Reshaping a helical minibinder against a Bacteroidota protein

The starting design is a 66-residue minibinder whose first and third helices lie against a set of strands and loops on its target, a nicotinic acid mononucleotide adenyltransferase from Bacteroidota (possibly just one domain of it). Every structure and every change in binding described here is predicted, and none has been measured.

Target: MKHLICLFLLTTLALNAQENEPRREFVQEGESVKFTEYHVNGNISQTGYFLDGKNHGDWVSYDLHGNKISEGSFEAGKKVNRWLFWNGDSLIEVDYKDNKILRAKKWIKPELLASSSD

Starting binder: EDAAEKIYDLLDSILDITDKKAKKKAVKAAIKYLKKLNGDDDDTEIDEESPAKDVLEILEFLLENI

Predicted complex (target, then binder):
């Protein structure tokens, strides 16, 4: 009786701790797996794809309020092409080749809006 | 040129930090490192853009906005 009660309390505590962790969802989409992770408030924290168990395709992350904080692409688990990182009122644009930065530039949000494509 | 790659690798590692407090600390440390590196090797004046100058400007910009 005593040992059973202690075991039950420990399992209840572990379940409660597990329920407070970020929720993750994996959905098979053809050869790729779509991944979505959530903040504790239910807003999406990041979403993207895996191919052959590696980050692949377009990825995006968000803060607790749903504001984008990063976006870009992976190929075979390595950052490629143009990545954008938002930091408050600013944007850092980074060009990658296989995880290596080729160039990086800073932009202020009004300047970015003025230079964005039509 | 090997130095340029290491400087960009430093920036890349900081951009991946998601914890704002840890990111701010890493940015401050990187700024200090890059300023010391440039100040110690002042024998040759290079008027052209350099990865160290570009990354330093980005890091100082990040520090103001984190």
């Amino acid at each position: 009786m005593k040992h059973l009660i202690c075991l039950f309390l420990l399992t209840t505590l572990a379940l409660n701790a597990q329920e407070n962790e970020p929720r993750r969802e994996f959905v098979q989409e053809g050869e790729s797996v779509k991944f979505t992770e959530y903040h504790v408030n239910g807003n999406i924290s990041q979403t993207g794809y895996f191919l052959d168990g590696k980050n692949h395709g377009d990825w995006v992350s968000y803060d607790l309020h749903g504001n984008k904080i990063s976006e870009g692409s992976f190929e075979a688990g390595k950052k490629v092409n143009r990545w954008l990182f938002w930091n408050g009122d600013s944007l850092i644009e980074v060009d990658y080749k296989d995880n290596k930065i080729l160039r990086a530039k800073k932009w202020i949000k009004p300047e970015l809006l003025a230079s964005s494509s039509d | 040129e090997d130095a340029a790659e290491k400087i960009y690798d430093l920036l890349d590692s900081i951009l991946d930090i998601t914890d704002k407090k840890a990111k701010k600390k890493a940015v401050k440390a990187a700024i200090k490192y890059l300023k010391k590196l440039n100040g110690d090797d002042d024998d040759t004046e290079i008027d052209e853009e350099s990865p160290a100058k570009d990354v330093l400007e980005i890091l100082e910009f990040l520090l103001e906005n984190i």

On binder helix 1, E5 and D9 form salt bridges with the target's K100, and D12 and D16 with its K79. The binder's Y8 and L11 rest against target I101, and its L15 against F85. On helix 3, binder I58, F61 and L62 gather around target I92, while N65 meets target N87. Each variant is compared with the parent, the best design up to that point.

Q: In the computational model, does D54→T tighten or loosen the complex with the target?

A: It loosens it, and the parent stays. The binder's D54, on helix 3, has no lasting target contact, yet the variant cannot be docked reliably. The contacts don't explain why.

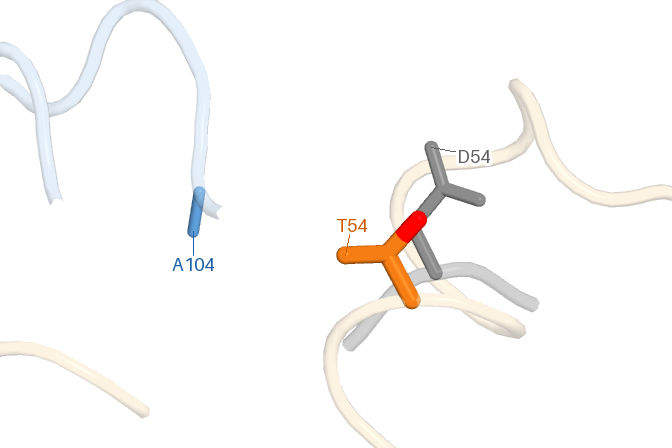
D54→T near target A104, with the old side chain gray, the new one orange and the target blue. Each close-up shows one of several predicted models, with close polar atoms joined by dashes; the discussion ignores those that don't recur across predictions.

Q: After F61→E, is the binder predicted to bind more or less avidly?

A: Much more avidly, and this becomes the parent. On helix 3, phenylalanine lay against the target's S90, I92, K106 and I108. Glutamate gives up I92 and I108 but gains a hydrogen bond to S90, a backbone hydrogen bond to N87 and a salt bridge with K106. This edge of the site seems to prefer a polar partner to an aromatic ring.

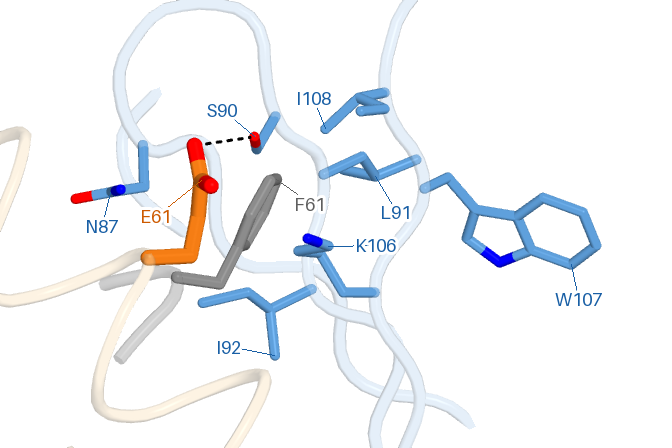
F61→E among target N87, S90, I92 and K106.

Q: True or false: Y8→I with N65→D makes a weaker binder in the model.

A: True, far weaker, with no dependable placement. In the parent, Y8 spreads across the target's I101, L102 and R103, and N65 touches its N87. Isoleucine may cover that stretch poorly, though the new charge at 65 could also be responsible.

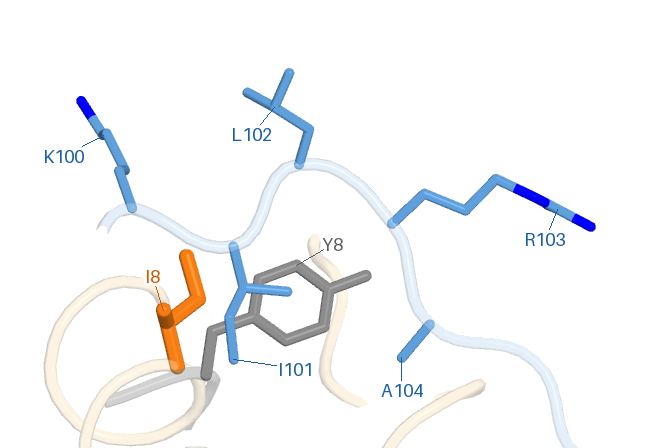
Y8→I beside target I101, L102 and R103.

Q: Do E45→T and E64→A tighten or loosen the modelled complex?

A: Neither; it is about the same, and the parent stays. These binder positions, in a loop and on helix 3, make no persistent target contact before or after.

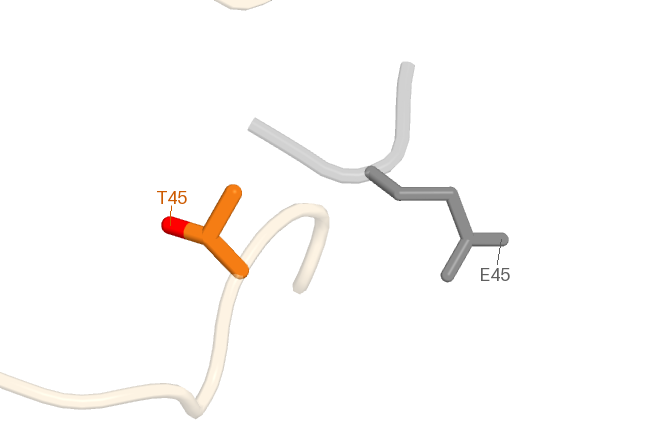
E45→T, with the old binder overlaid on the new pose and no target residue nearby.

Q: After V27→L, D47→E, A52→I and E64→A, is binding expected to be more or less avid?

A: More avid, and all four carry forward. Position 27 is on helix 2 and the rest on helix 3, but none holds a target contact in either form. Larger hydrophobic side chains might steady the binder's own fold, though that is a guess and no single replacement can be credited.

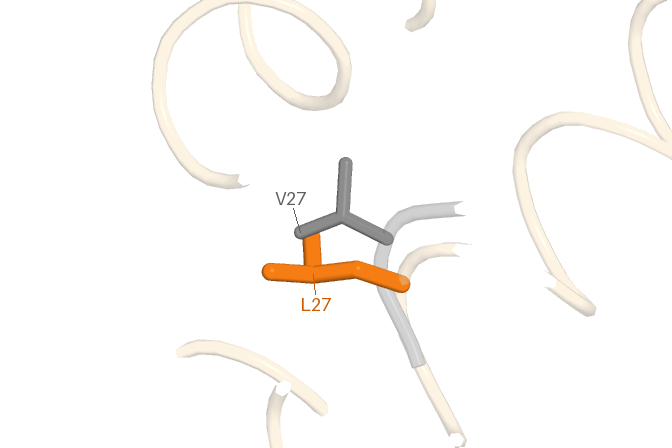
V27→L, with no target residue close enough to draw.

Q: True or false: E5→Y, D12→E, E61→R and L62→N weaken predicted binding.

A: True, severely, leaving no trustworthy docking. The binder loses the acid that paired with target K100 and a leucine that covered target I92. Its arginine also brings positive charge toward target K106, so there are several plausible causes.

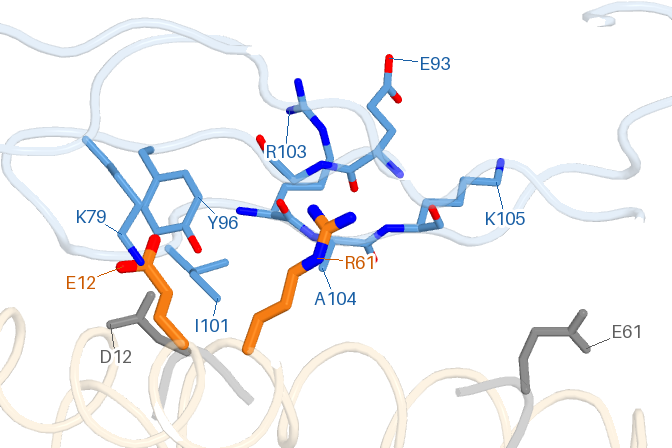
E61→R and D12→E overlaid on the parent's pose, with target K79, Y96, I101 and K105 among the residues drawn.

Q: Do D12→N and I58→V tighten or loosen the computed complex?

A: They loosen it. The binder's D12 had a salt bridge with target K79 and a hydrogen bond to Y96. Neutral asparagine loses both and bonds to the target's N99 backbone instead. Binder V58 keeps isoleucine's target neighbors I92, A104 and K105, and adds K106.

Elsewhere, the binder's L15 leaves target F85 and its E57 loses a salt bridge with K106, while its D54 gains one with K105. The missing charge at 12 is a reasonable suspect, but it isn't tested alone.

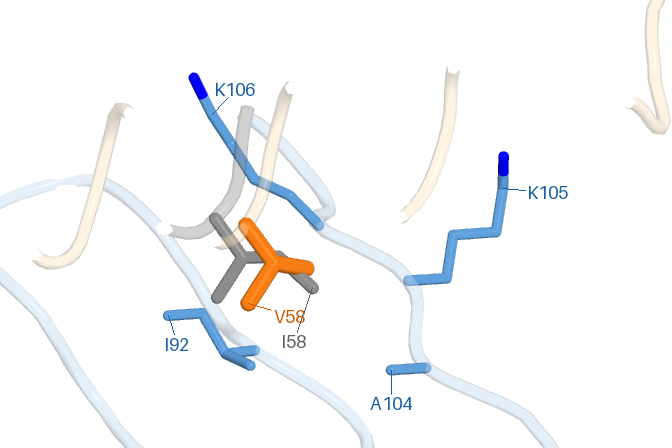
I58→V beside target I92, A104, K105 and K106.

Q: After D12→E, E57→M, E61→K and N65→R, does the model bind more or less avidly?

A: Far less avidly, and its position on the target is uncertain. The binder's E57 and E61 both paired with target K106. Removing those acids and adding positive charges to helix 3 probably works against that lysine, obscuring any effect of the longer acid at 12.

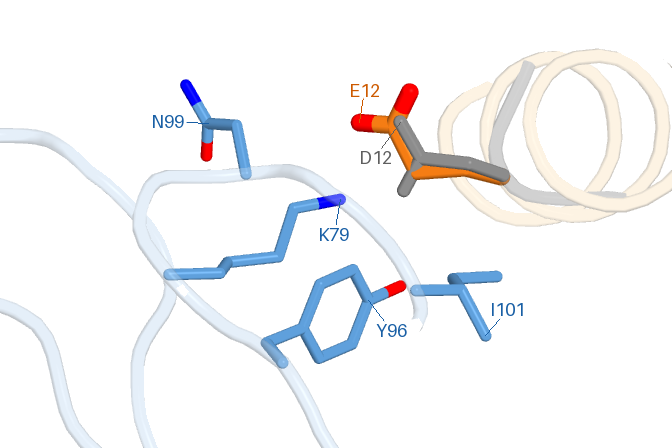
D12→E overlaid on the parent's pose, near target K79, Y96 and I101.

Q: True or false: D54→E, E57→R, I58→M and E61→V make a weaker predicted binder.

A: True, much weaker, with no convincing fit. All four lie on helix 3, where D54 only grazes target A104. Target K106 again loses its acidic partners, and valine's side chain cannot hydrogen-bond to target S90, either of which may matter.

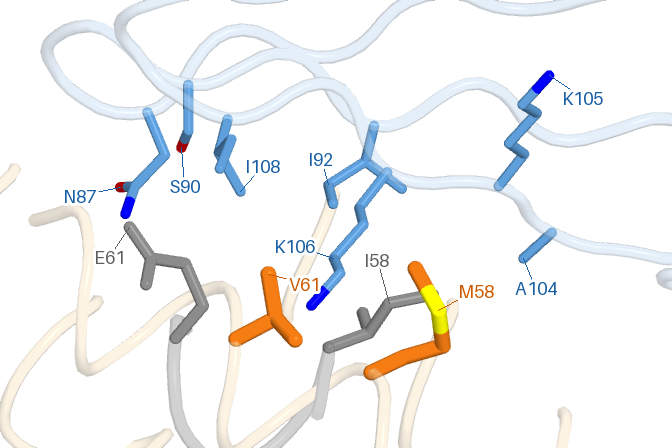
I58→M and E61→V near target N87, S90, I92 and K106.

Q: In the model, does G39→D tighten or loosen the complex?

A: Neither, so the parent keeps its glycine. This helix 2 position has no regular target partner with either residue, and the added charge appears to make little difference.

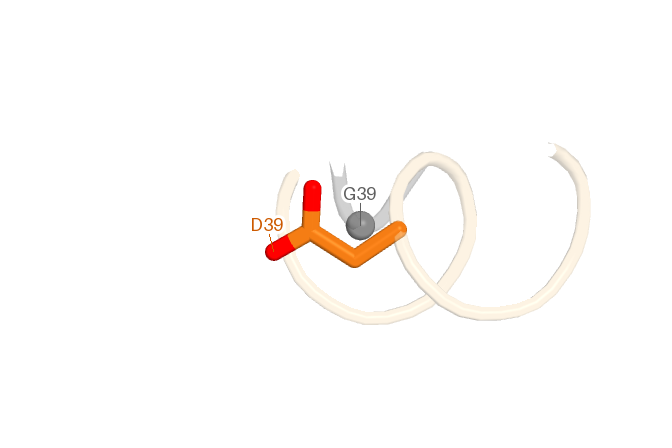
G39→D, with no target residue in range.

Q: After D16→I, E57→I, I58→Y and L62→D, is predicted binding more or less avid?

A: Far less avid, and no arrangement is reliable. The isoleucines remove acids that paired with the target's K79 and K106. Meanwhile a bulky ring and a charge replace the aliphatic side chains over target I92. The chemistry looks mismatched on both helices.

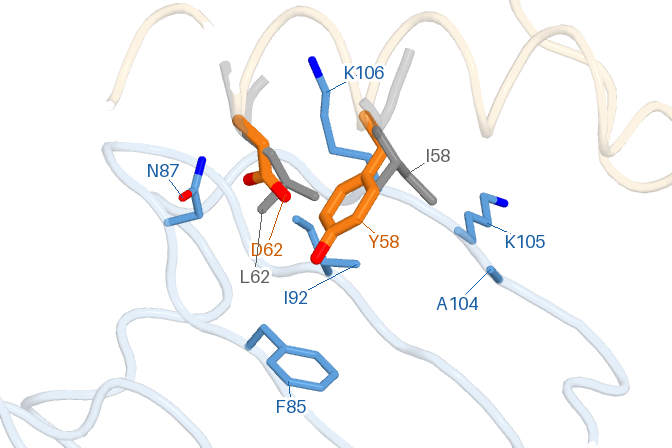
I58→Y and L62→D overlaid on the parent's pose, near target F85, I92 and A104.

Q: True or false: K6→I weakens binding in the model.

A: True, so the lysine stays. Neither side chain at this helix 1 position keeps a target contact, which leaves the loss unexplained.

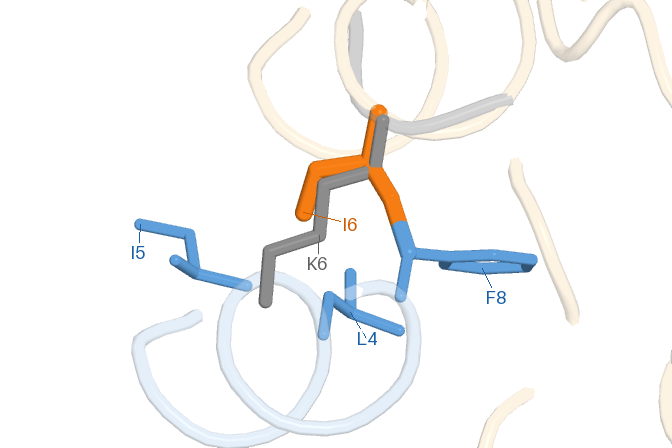
K6→I near target L4, I5 and F8, with the old binder overlaid on the new pose.

Q: Do L11→Y and D12→Y tighten or loosen the predicted complex?

A: They loosen it greatly, and the binder has no clear placement. Both parent residues touch target I101, and D12 also engages target K79 and Y96. Adjacent tyrosines may crowd this spot, and neither carries the charge for a salt bridge.

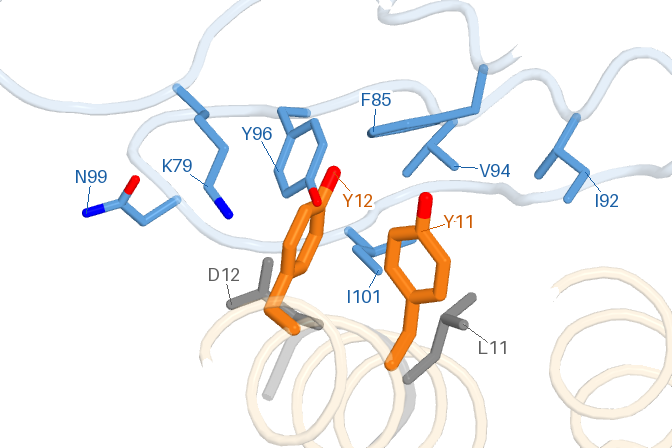
L11→Y and D12→Y overlaid on the parent's pose, near target K79, F85, Y96 and I101.

Q: After E5→N and I58→M, is the binder expected to bind more or less avidly?

A: Less avidly. Asparagine drops the salt bridge with target K100 and finds no other partner. Methionine keeps the target contacts with I92, A104 and K105, although binder E61 no longer nestles against target S90. The lost charge pair is the most visible cost, but either replacement could contribute.

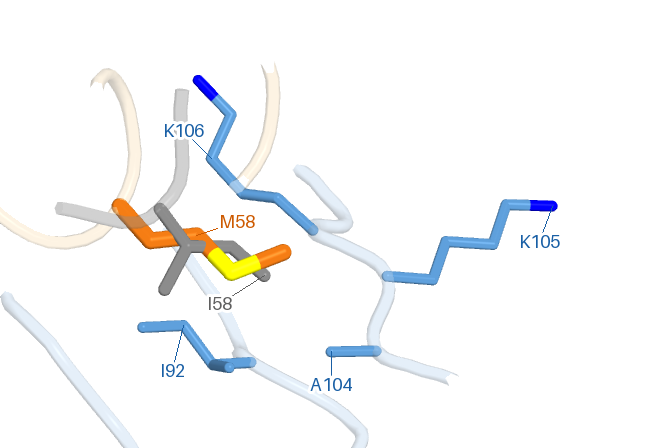
I58→M against target I92, A104 and K105.

Q: True or false: D9→S, L11→V, E57→D and E61→S lower the predicted affinity.

A: True. On helix 1, S9 loses the salt bridge with target K100 and only brushes I101, while V11 shifts from target I101 to A104. On helix 3, D57 still pairs with target K106. Binder S61 cannot, but hydrogen-bonds to target N87 and S90. With changes on both helices, the cause stays open.

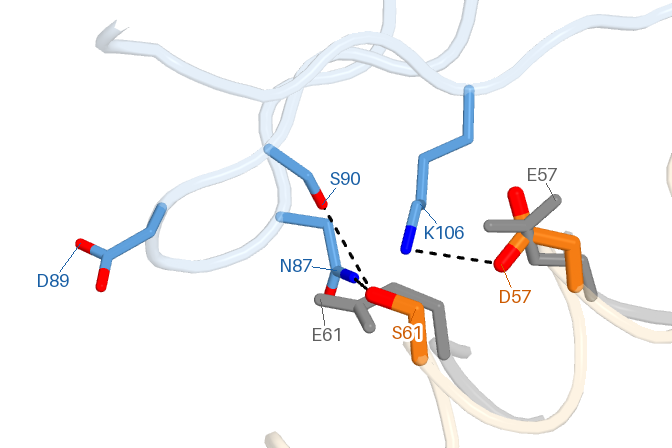
E61→S and E57→D near target N87, S90 and K106.

Q: Do E61→K and L62→Y tighten or loosen the modelled complex?

A: They loosen it sharply, leaving the docking in doubt. Lysine reverses the charge that faced target K106, and tyrosine needs more room than the leucine lying against target N87 and I92. Repulsion, crowding or both may be at work.

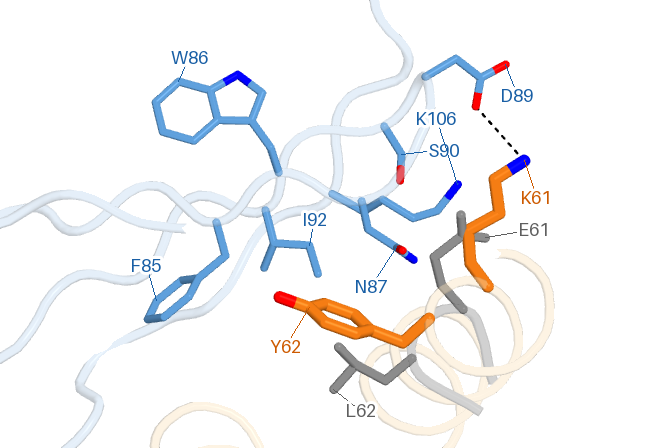
E61→K and L62→Y near target F85, N87, I92 and K106.

Q: After P51→V and E61→S, is computed binding more or less avid?

A: More avid, and both enter the parent. Serine gives up the salt bridge with target K106 but still touches it, keeps the hydrogen bonds to target S90 and N87, and adds another to N87. Position 51 makes no lasting target contact, though removing proline may help helix 3. The credit can't be divided, but position 61 evidently can do without a charge.

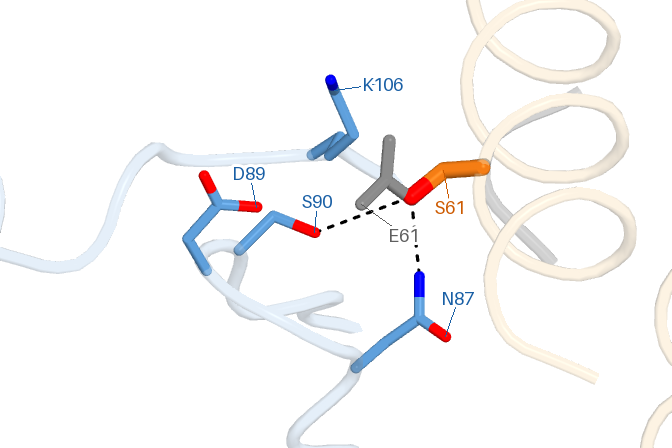
E61→S beside target N87, S90 and K106.

Q: True or false: E5→R, Y8→H, S61→A and L62→R weaken predicted binding.

A: True, drastically, and no credible fit emerges. The arginines put positive charge beside target K100 and hydrophobic I92. Histidine offers less surface to the target's I101 to R103, and alanine removes the hydroxyl at 61. Any of these could hurt.

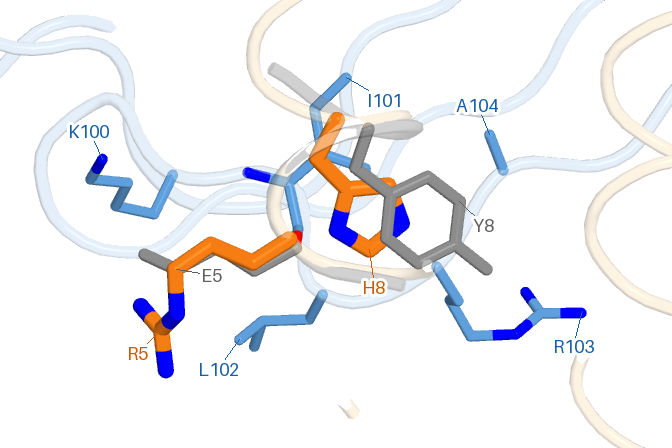
Y8→H and E5→R overlaid on the parent's pose, along target K100 to A104.

Q: In the model, do Y8→F, L15→Y, S61→D and L62→R tighten or loosen the complex?

A: They loosen it greatly, with no reliable placement. Arginine again displaces leucine from target I92, and tyrosine adds bulk next to target F85. Those could mask any effect of losing the hydroxyl at 8 or restoring an acid at 61.

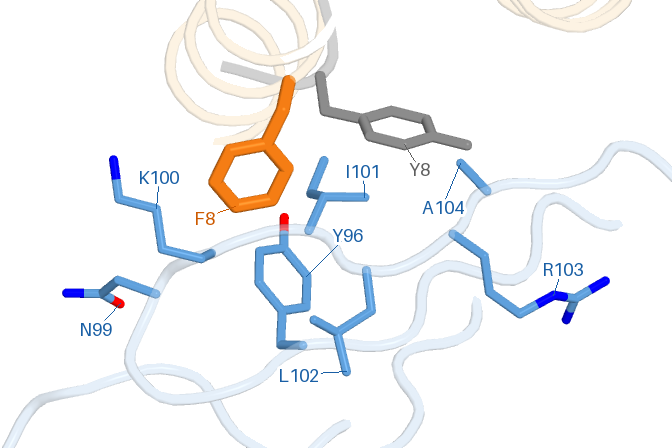
Y8→F overlaid on the parent's pose, near target I101, L102 and R103.

The best design is the parent made by P51→V and E61→S. Overall it carries V27→L, D47→E, P51→V, A52→I, F61→S and E64→A. It is predicted to bind far better than the start, with a confidently modelled interface.

Final binder: EDAAEKIYDLLDSILDITDKKAKKKALKAAIKYLKKLNGDDDDTEIEEESVIKDVLEILESLLANI

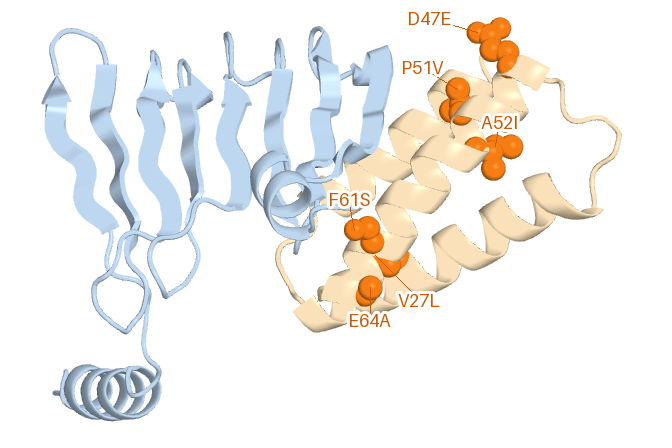
The final complex, with the target pale blue, the binder pale orange and the changed side chains as orange spheres.

The predictions favor a binder that meets this target's lysines with acids: E5 and D9 for K100, D12 and D16 for K79, and E57 for K106. Between them, they favor the binder's Y8 and L11 on target I101, its L15 on F85, and its I58 and L62 on I92. The clearest preference is at binder position 61, where glutamate or serine can hydrogen-bond to target N87 and S90, with binder N65 also touching N87.

The predictions disfavor positive charges facing those lysines, charges over target I92, and tyrosines in place of the compact interface residues. Most of those warnings come from combined replacements, so they describe patterns more firmly than individual positions. Even residues without a lasting contact deserve care, since replacing the binder's K6 or D54 alone weakens modelled binding.